# Fitting a nanobody to the helical face of a cyclase

This site on a cyclase from Actinomycetes poses a mixed chemical problem. Its helices place aromatic side chains, which favor burial, beside charged ones, which need water or a polar partner. A binder has to cover the first kind without stranding the second.

The target sequence is: MALPPGTSATVEISAPPGFVLDAIADVEKYPRWAHATAAVTVRSYEGDGWPDNVEFTVTGGPLKDTYTVDYDWDVNEDGTGAVTYALVSSELLSALDGRFDLRSRDEGRSTELTHSLSLDVTVPVLGLLKRRVERSLVTAFVEQLRTYVEARTRTRGQA

The starting binder is a nanobody (VHH): QVKLEESGGGLVQAGGSLRLSCAASERSFGIGDMAWFRQAPGAEREFVAVIIGIAQFKYYADSVKGRFTISRDNAKVTVYLQMNNLKREDTAVYFCAVEGLEYSSGGYTAEYYWGQGTQVTVSS

Backbone model:
């Protein structure tokens, strides 16, 4: 069942889905390329090493917060599928639900990535800015992810 | 300073098999990609195989698909290349590689760090 849409952005990434999925899963590297993210702590893992409960500190974007989410990895061997995350705790957020959809394009040489995000804040006055904040977070992340993954793909050779 | 130690090369007859190993001296590479490249005399270094991330996504050069298999140990510090049905054109120095990332104010540079290589020679 697809999550209700909040704000979403779709980008095409010139890399196989497995390359994109790996970058999404390697959350501890986010501070190196996801400019809003200052720190990441993986608090628990699923079997096979998938991050389960993760704490993020964000400072470089429209929100400054430290929050914890749980991930659900519904993905296939080829790197396609869906990744969802949901808020566990935060000072500023009362809800956060996010989703990545990865689809294969160009016979597996590229990936269509959709990032969807819906959030609510604990401070009512900020409610009017909710969608602008959502759009900023969604679009900046996927653009920075694309840049990061495509740079890595060139290093990995003629993928 | 990370060191990559390749092993398993040697002389083998066509149709035979070899298994290459590459161990990283430190776990600073994390769950990033580890790869095999090869270079025949007088040729440019060419991609052979890569194994990526938690899902262990595997990608192969067309010339080796179906004959070579890349894998990684549970600790994610050793990568292997199982080479079956070897052909004379597989003769090359095989290099293990690990992705290195450098971040700067203008972005980042992604480059492979290379081992010293191990010789594979396939005779008739």
């Amino acid at each position: 069942m697809a999550l209700p849409p909040g704000t979403s952005a779709t980008v095409e990434i010139s890399a196989p889905p497995g390359f994109v999925l790996d970058a999404i899963a390697d959350v501890e590297k986010y501070p190196r390329w996801a400019h809003a993210t200052a720190a990441v702590t993986v608090r628990s893992y699923e079997g096979d090493g998938w991050p389960d409960n993760v704490e993020f500190t964000v400072t470089g974007g429209p929100l400054k917060d430290t929050y914890t989410v749980d991930y659900d990895w519904d993905v296939n061997e080829d790197g396609t599928g869906a990744v969802t995350y949901a808020l566990v705790s935060s000072e500023l957020l009362s809800a956060l639900d996010g989703r990545f959809d990865l689809r294969s394009r160009d016979e597996g040489r590229s990936t269509e990535l959709t990032h969807s995000l819906s959030l609510d804040v604990t401070v009512p006055v900020l409610g009017l800015l909710k969608r602008r904040v959502e759009r900023s977070l969604v679009t900046a992340f996927v653009e920075q992810l694309r840049t990061y993954v495509e740079a890595r793909t060139r290093t990995r050779g003629q993928a | 300073q990370v060191k990559l130690e390749e092993s398993g090369g040697g002389l083998v007859q066509a149709g035979g098999s070899l298994r290459l190993s590459c161990a990283a001296s430190e776990r600073s590479f994390g769950i990033g990609d580890m790869a095999w490249f090869r270079q025949a005399p007088g040729a440019e270094r060419e991609f052979v195989a890569v194994i990526i991330g938690i899902a262990q996504f595997k990608y192969y050069a067309d010339s080796v698909k179906g004959r070579f298999t890349i894998s990684r140990d549970n600790a994610k510090v050793t990568v292997y290349l199982q080479m079956n049905n070897l052909k004379r054109e597989d003769t090359a120095v095989y290099f293990c590689a690990v992705e290195g990332l450098e971040y700067s104010s203008g972005g980042y540079t992604a480059e492979y760090y290379w081992g010293q290589g191990t010789q594979v020679t396939v005779s008739s």

All structures and binding effects described here come from a computer model, and none from a laboratory measurement. Residues are numbered sequentially along each chain, not by an antibody scheme.

In each round, a script makes one or two replacements in the binding loops (CDR1, CDR2 and CDR3) of the parent, the best design so far. Replacements carry forward only when the variant becomes the new parent.

## CDR2 and CDR3 against the helices

Round 1. What does I52W/Y108W, a tryptophan in each of these loops, do?

Prediction: Affinity is expected to be lower. In the parent, Ile52 rests against target Phe19, Asp22 and Arg156, and Tyr108 hydrogen-bonds to the backbone of target Tyr148. The variant cannot be placed reliably, so crowding is only a guess, and neither replacement can be singled out.

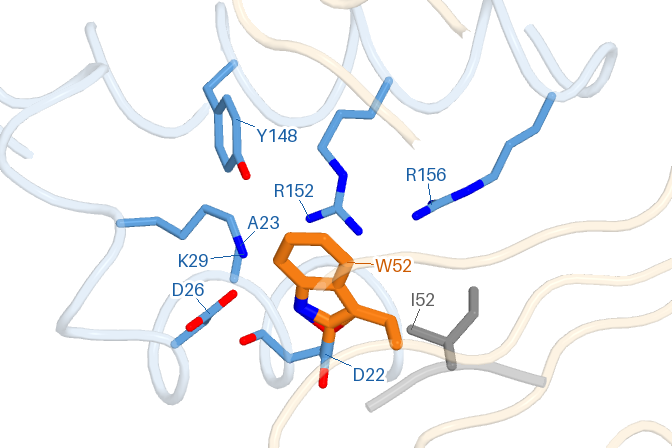
I52W is shown with the old side chain gray, the new one orange and target residues, including Asp22 and Arg156, blue. In every panel, a dashed line is a polar contact in that particular model; the text counts only contacts that most of the models share.

Round 2. What about I52L in CDR2?

Prediction: Modelled affinity is higher, and this becomes the parent. Leu52 keeps target Phe19 and Asp22 but leaves Arg156. The backbones of binder Ile54 and Ala55 gain hydrogen bonds to target Asp22, and Ile54 trades target Gly49 for Asp26. Moving the side chain's branch point may let the loop settle against the acidic group.

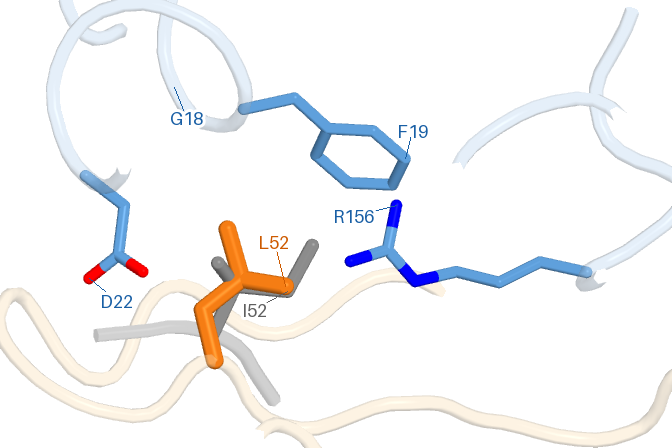
I52L is shown with target Gly18, Phe19, Asp22 and Arg156.

Round 3. Does E111I in CDR3 matter?

Prediction: It scores level with the parent. Glutamate and isoleucine both merely graze target Thr155, so their very different chemistry probably has little to act on.

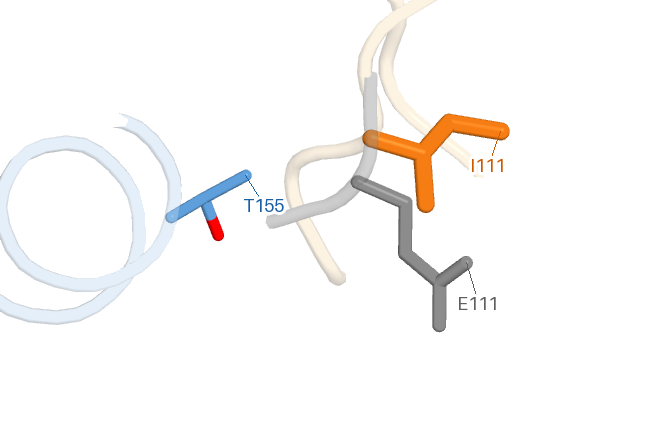
E111I appears beside target Thr155.

Round 4. How does L101M/Y108I in CDR3 fare?

Prediction: Computed affinity is about the same. Binder residue 101 shifts from target Tyr148 to Arg32, adding a backbone hydrogen bond. Tyr108, which in this parent engages target Arg32, Trp33 and Tyr148, gives way to an isoleucine with no lasting contact. The two changes may offset each other.

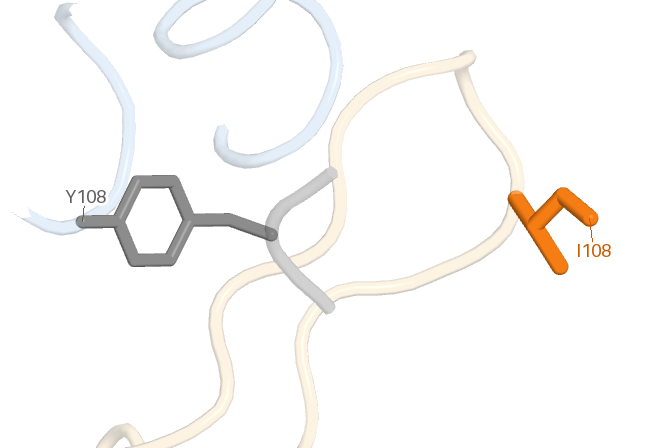
Y108I is shown with the old binder overlaid on the new pose.

Round 5. What follows from Y59K in CDR2?

Prediction: The modelled interface deteriorates. Tyr59 lies against target Pro16 and Phe19 and hydrogen-bonds to the backbone of Gly18, whereas Lys59 reaches only target Gln158. A flexible, charged chain seems a poor substitute for a ring that offers both a flat face and a well-placed hydroxyl.

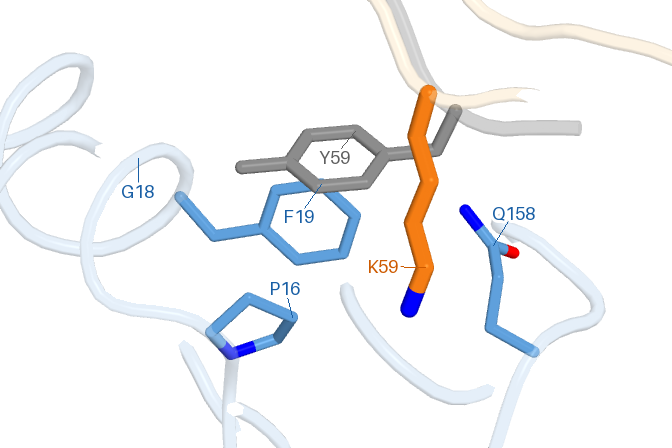
Y59K is drawn with target Pro16, Gly18, Phe19 and Gln158.

Round 6. What does A110F do in CDR3?

Prediction: It is expected to enhance affinity and is carried forward. Ala110 contacts target Ala151 and Arg152, with a backbone hydrogen bond to Thr155. Phe110 lacks that bond but packs against all three and target Tyr148, suggesting that it fills spare room along the helix. Elsewhere, binder Leu101 gains target Arg32, while binder Asp33 loses packing against target Arg156.

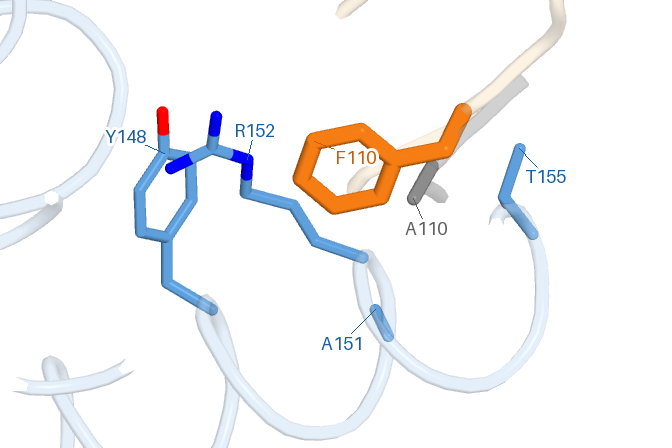
A110F is shown with target Tyr148, Ala151, Arg152 and Thr155.

## Along CDR3

Round 7. How does Y103T compare?

Prediction: Modelled affinity is essentially unchanged, so the parent stays. Tyr103 only brushes target Arg32 and His35, and Thr103 only Arg32, so the ring seems to contribute little.

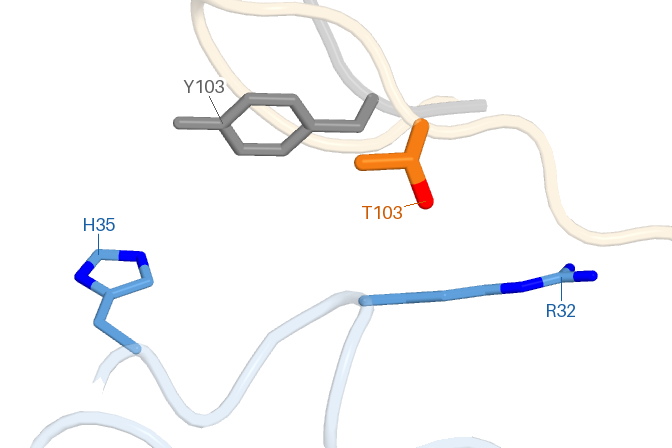
Y103T appears near target Arg32 and His35.

Round 8. And Y108F/E111S?

Prediction: The pair scores about level with the parent. Without its hydroxyl, the ring at 108 keeps target Trp33 and exchanges Arg32 for Thr147 and Tyr148, apparently an even trade. Binder residue 111 has no stable contact before or after.

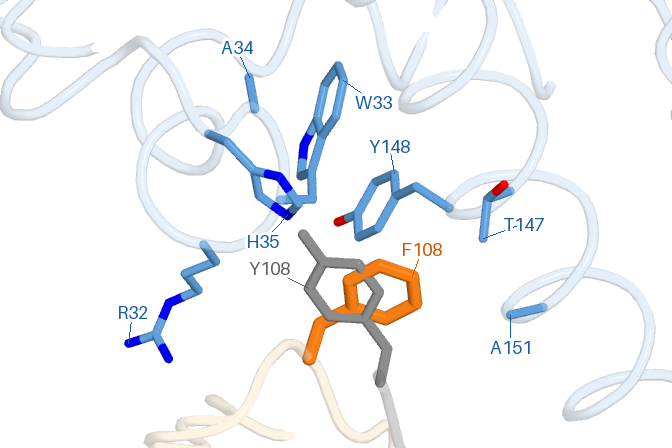
Y108F is shown among target residues including Arg32, Trp33, Thr147 and Tyr148.

Round 9. What happens with Y108F/F110L?

Prediction: There is no clear predicted gain or loss. Phe108 leaves target Arg32 and spreads over Trp33, Thr147, Tyr148 and Ala151, while Leu110 retains only target Ala151 and Arg152. Binder Glu99 adds a salt bridge to target Arg156. Such gains may compensate for leucine's shorter reach.

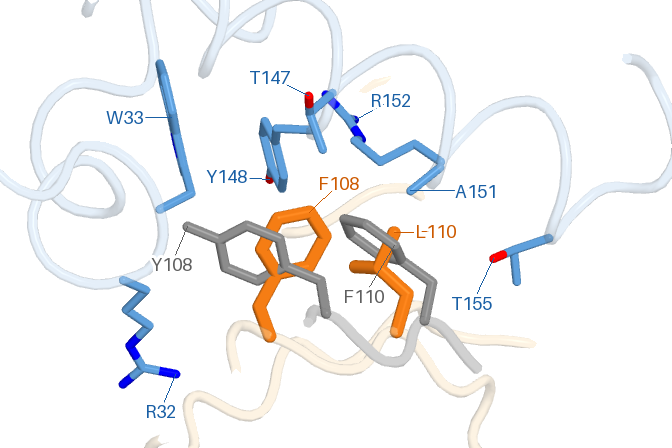
Y108F/F110L is drawn with target residues including Trp33, Tyr148, Ala151 and Arg152.

## CDR1 and the target's arginines

Round 10. What does I31W/D33Y do in CDR1?

Prediction: Computed affinity holds about steady. Binder residue 31 remains peripheral. Asp33 forms salt bridges with target Arg152 and Arg156 but also sits near the negative charge of target Asp22. Tyr33 instead leans on target Phe19 and Arg152, so new packing and relief from repulsion may balance the lost bridges.

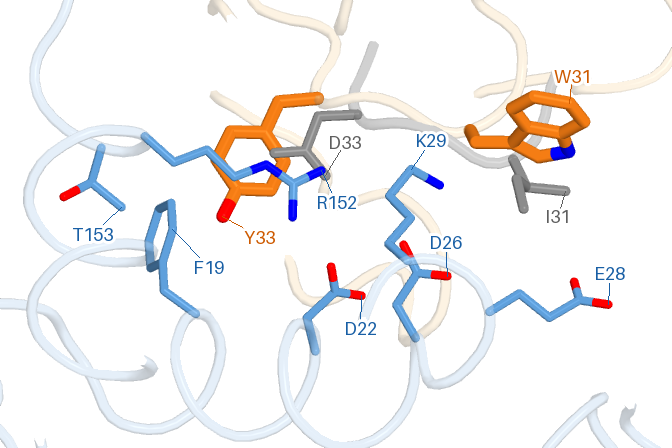
I31W/D33Y is shown with target residues including Phe19, Asp22, Lys29 and Arg152.

Round 11. How about G32N/D33P in the same loop?

Prediction: The modelled interface improves, giving a new parent. Asn32 grazes target Lys29, where glycine has no steady partner. Pro33 only skims target Arg152, shedding both the salt bridges and the repulsion. Binder framework residues Phe47 and Val50 now meet target Arg156, although binder Ala55 loses its hold on target Asp22. The benefit may lie in this resettling, but neither replacement is tested alone.

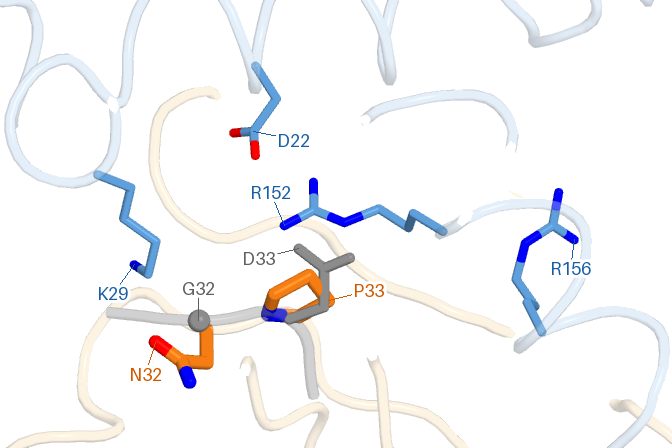
G32N/D33P appears with target Asp22, Lys29, Arg152 and Arg156.

Round 12. What is the effect of Y112M in CDR3?

Prediction: It scores far below the parent. Tyr112 lies against target Arg156 and Ala159, and the methionine variant has no dependable binding arrangement. Aromatic rings pair well with arginine's flat, charged end, which may be what methionine cannot supply.

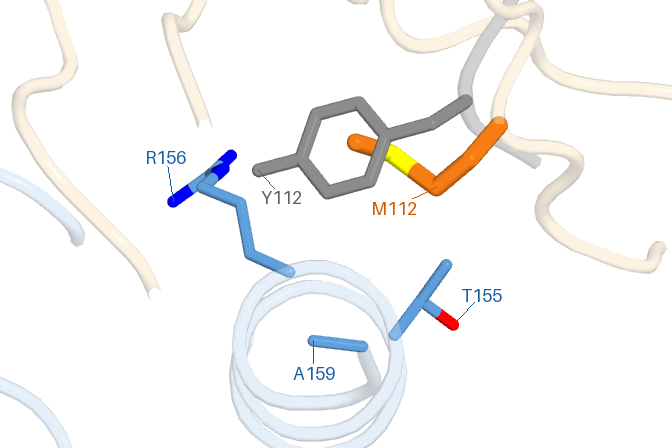
Y112M is drawn with target Thr155, Arg156 and Ala159.

## The CDR2 patch and the surrounding rim

Round 13. What does F57L do in CDR2?

Prediction: It is expected to reduce affinity. Phe57 spans target Gly18, Leu21, Glu77, Asp78 and Gly79, of which Leu57 keeps only Gly18 and Glu77. The framework contacts with target Arg156 also vanish. Binder Ala55 regains its backbone hydrogen bond to target Asp22, apparently without making up the difference.

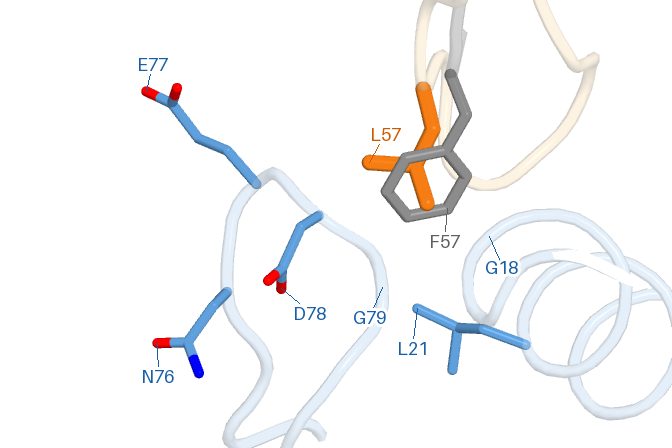
F57L is shown with target residues including Gly18, Leu21, Glu77 and Asp78.

Round 14. How does L52P/Y108L, across CDR2 and CDR3, fare?

Prediction: Modelled affinity is lower. Both positions keep their packing partners, but Leu108 lacks tyrosine's hydrogen bond to the backbone of target Tyr148. Binder Phe37 and Tyr112 lose target Ala159, and binder Phe47 loses target Arg156. Proline's rigid backbone could shift the fit, though the two effects cannot be separated.

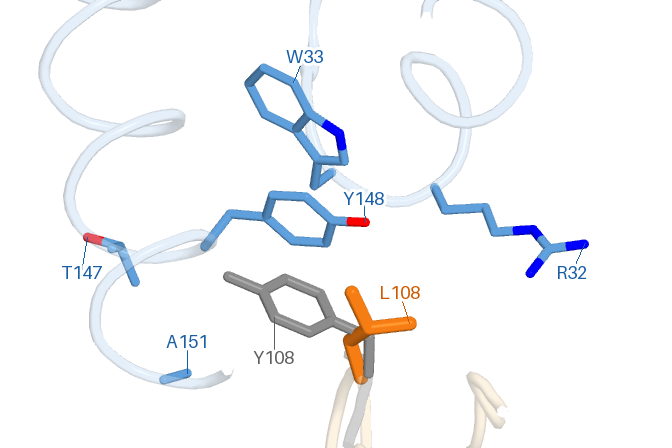
Y108L appears with target residues including Trp33 and Tyr148.

Round 15. What does Y103T in CDR3 do on the present parent?

Prediction: It scores above the parent and is kept. Like the tyrosine, Thr103 only brushes target Arg32, so local contacts do not explain the result. Binder Asn32, absent in round 7, gains a hydrogen bond to target Lys29, which suggests that the replacement's value depends on its background.

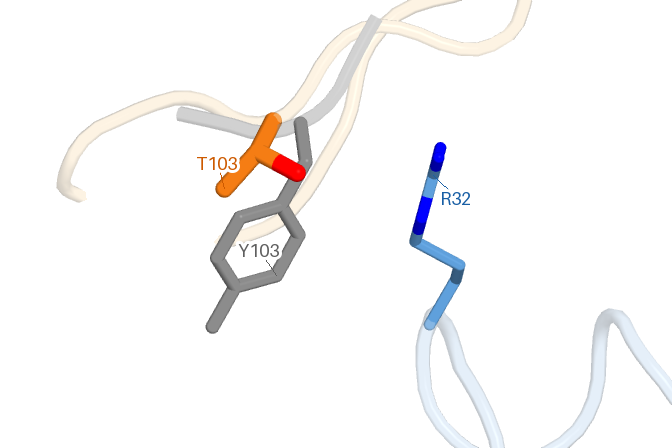
Y103T is shown beside target Arg32.

Round 16. What comes of N32F/G53R, in CDR1 and CDR2?

Prediction: The result is a predicted loss. Where glycine just grazes target Asp22, Arg53 forms a salt bridge with target Asp26 and a hydrogen bond to the backbone of Gly49. However, Phe32 forfeits the bond to target Lys29, binder Ile54 loses target Ala25 and Asp26, and binder Ala55 loses target Trp50. The new charge pair seems not to repay those losses.

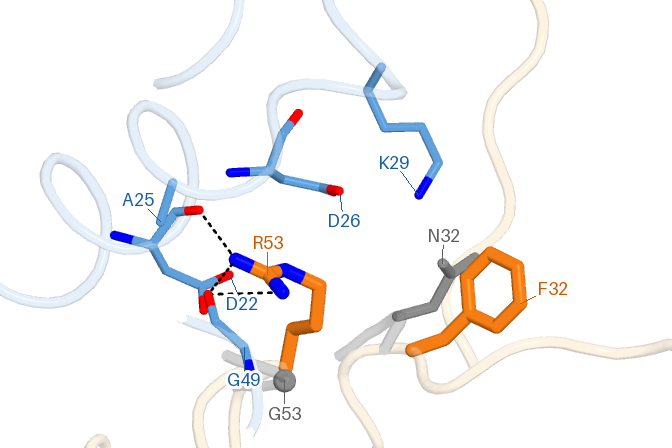
N32F/G53R is drawn with target residues including Asp26, Lys29 and Gly49.

Round 17. What about A55S/F57I in CDR2?

Prediction: Computed affinity is higher, and both replacements are kept. Ser55 preserves alanine's contact with target Trp50 and hydrogen-bonds to target Asp22 through both backbone and side chain. Ile57 keeps target Gly18 and Glu77 but drops Leu21 and Gly79, while binder Leu52 and Tyr59 gain packing against target Gly18. A hydroxyl suits a carboxylate, but serine's share of the benefit is not isolated.

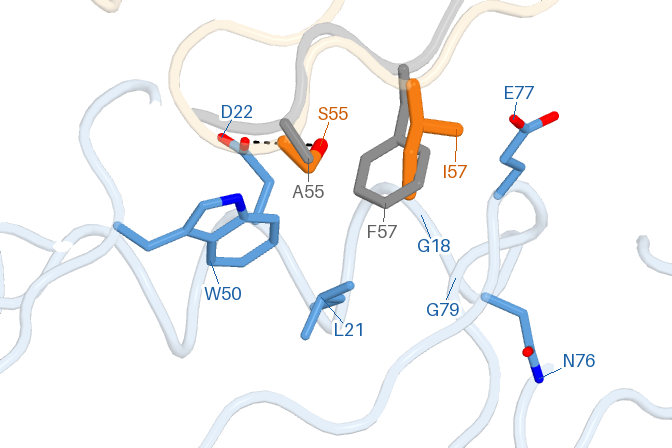
A55S/F57I is shown with target residues including Gly18, Asp22, Trp50 and Glu77.

## The whole interface

The round 17 design is the best overall and scores far above the start, with a confidently predicted interface. It carries G32N/D33P/I52L/A55S/F57I/Y103T/A110F.

Its sequence is: QVKLEESGGGLVQAGGSLRLSCAASERSFGINPMAWFRQAPGAEREFVAVILGISQIKYYADSVKGRFTISRDNAKVTVYLQMNNLKREDTAVYFCAVEGLETSSGGYTFEYYWGQGTQVTVSS

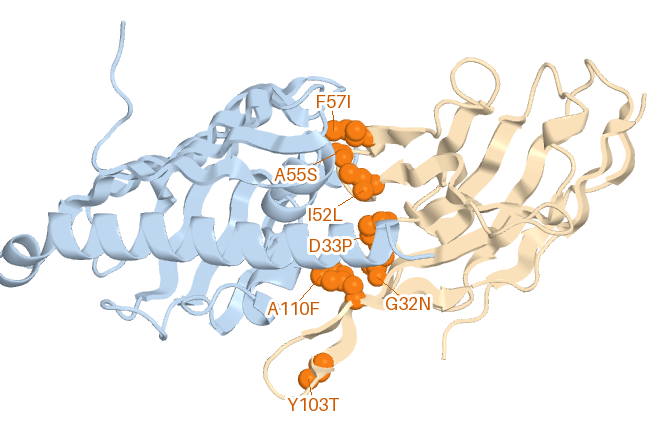
The final complex shows the target in pale blue and the binder in pale orange, with side chains that differ from the start as orange spheres.

In CDR2, the predictions favor nonpolar packing around hydrogen-bond donors aimed at target Asp22. Binder Leu52 and Tyr59 cover target Gly18 and Phe19, while binder Ile54 and Ser55 bond to that aspartate and rest on target Trp50. Position 57 does well with phenylalanine, or with isoleucine alongside Ser55.

In CDR3, they favor a large hydrophobic side chain at 110, Tyr112 against target Arg156 and Tyr108 or Phe108 near target Trp33. Binder Glu99 keeps a salt bridge to target Arg152, though it is never varied. Binder Thr103 hydrogen-bonds to target Arg32 in the final model, a contact that is only glancing earlier, and position 111 appears tolerant. In CDR1, the neutral Asn32/Pro33 pair is preferred even at the cost of salt bridges.

The predictions argue against Lys59, Leu57 and especially Met112, and against the pairs Trp52/Trp108, Pro52/Leu108 and Phe32/Arg53. On this charged surface, they favor close packing and neutral hydrogen bonds over simply adding salt bridges.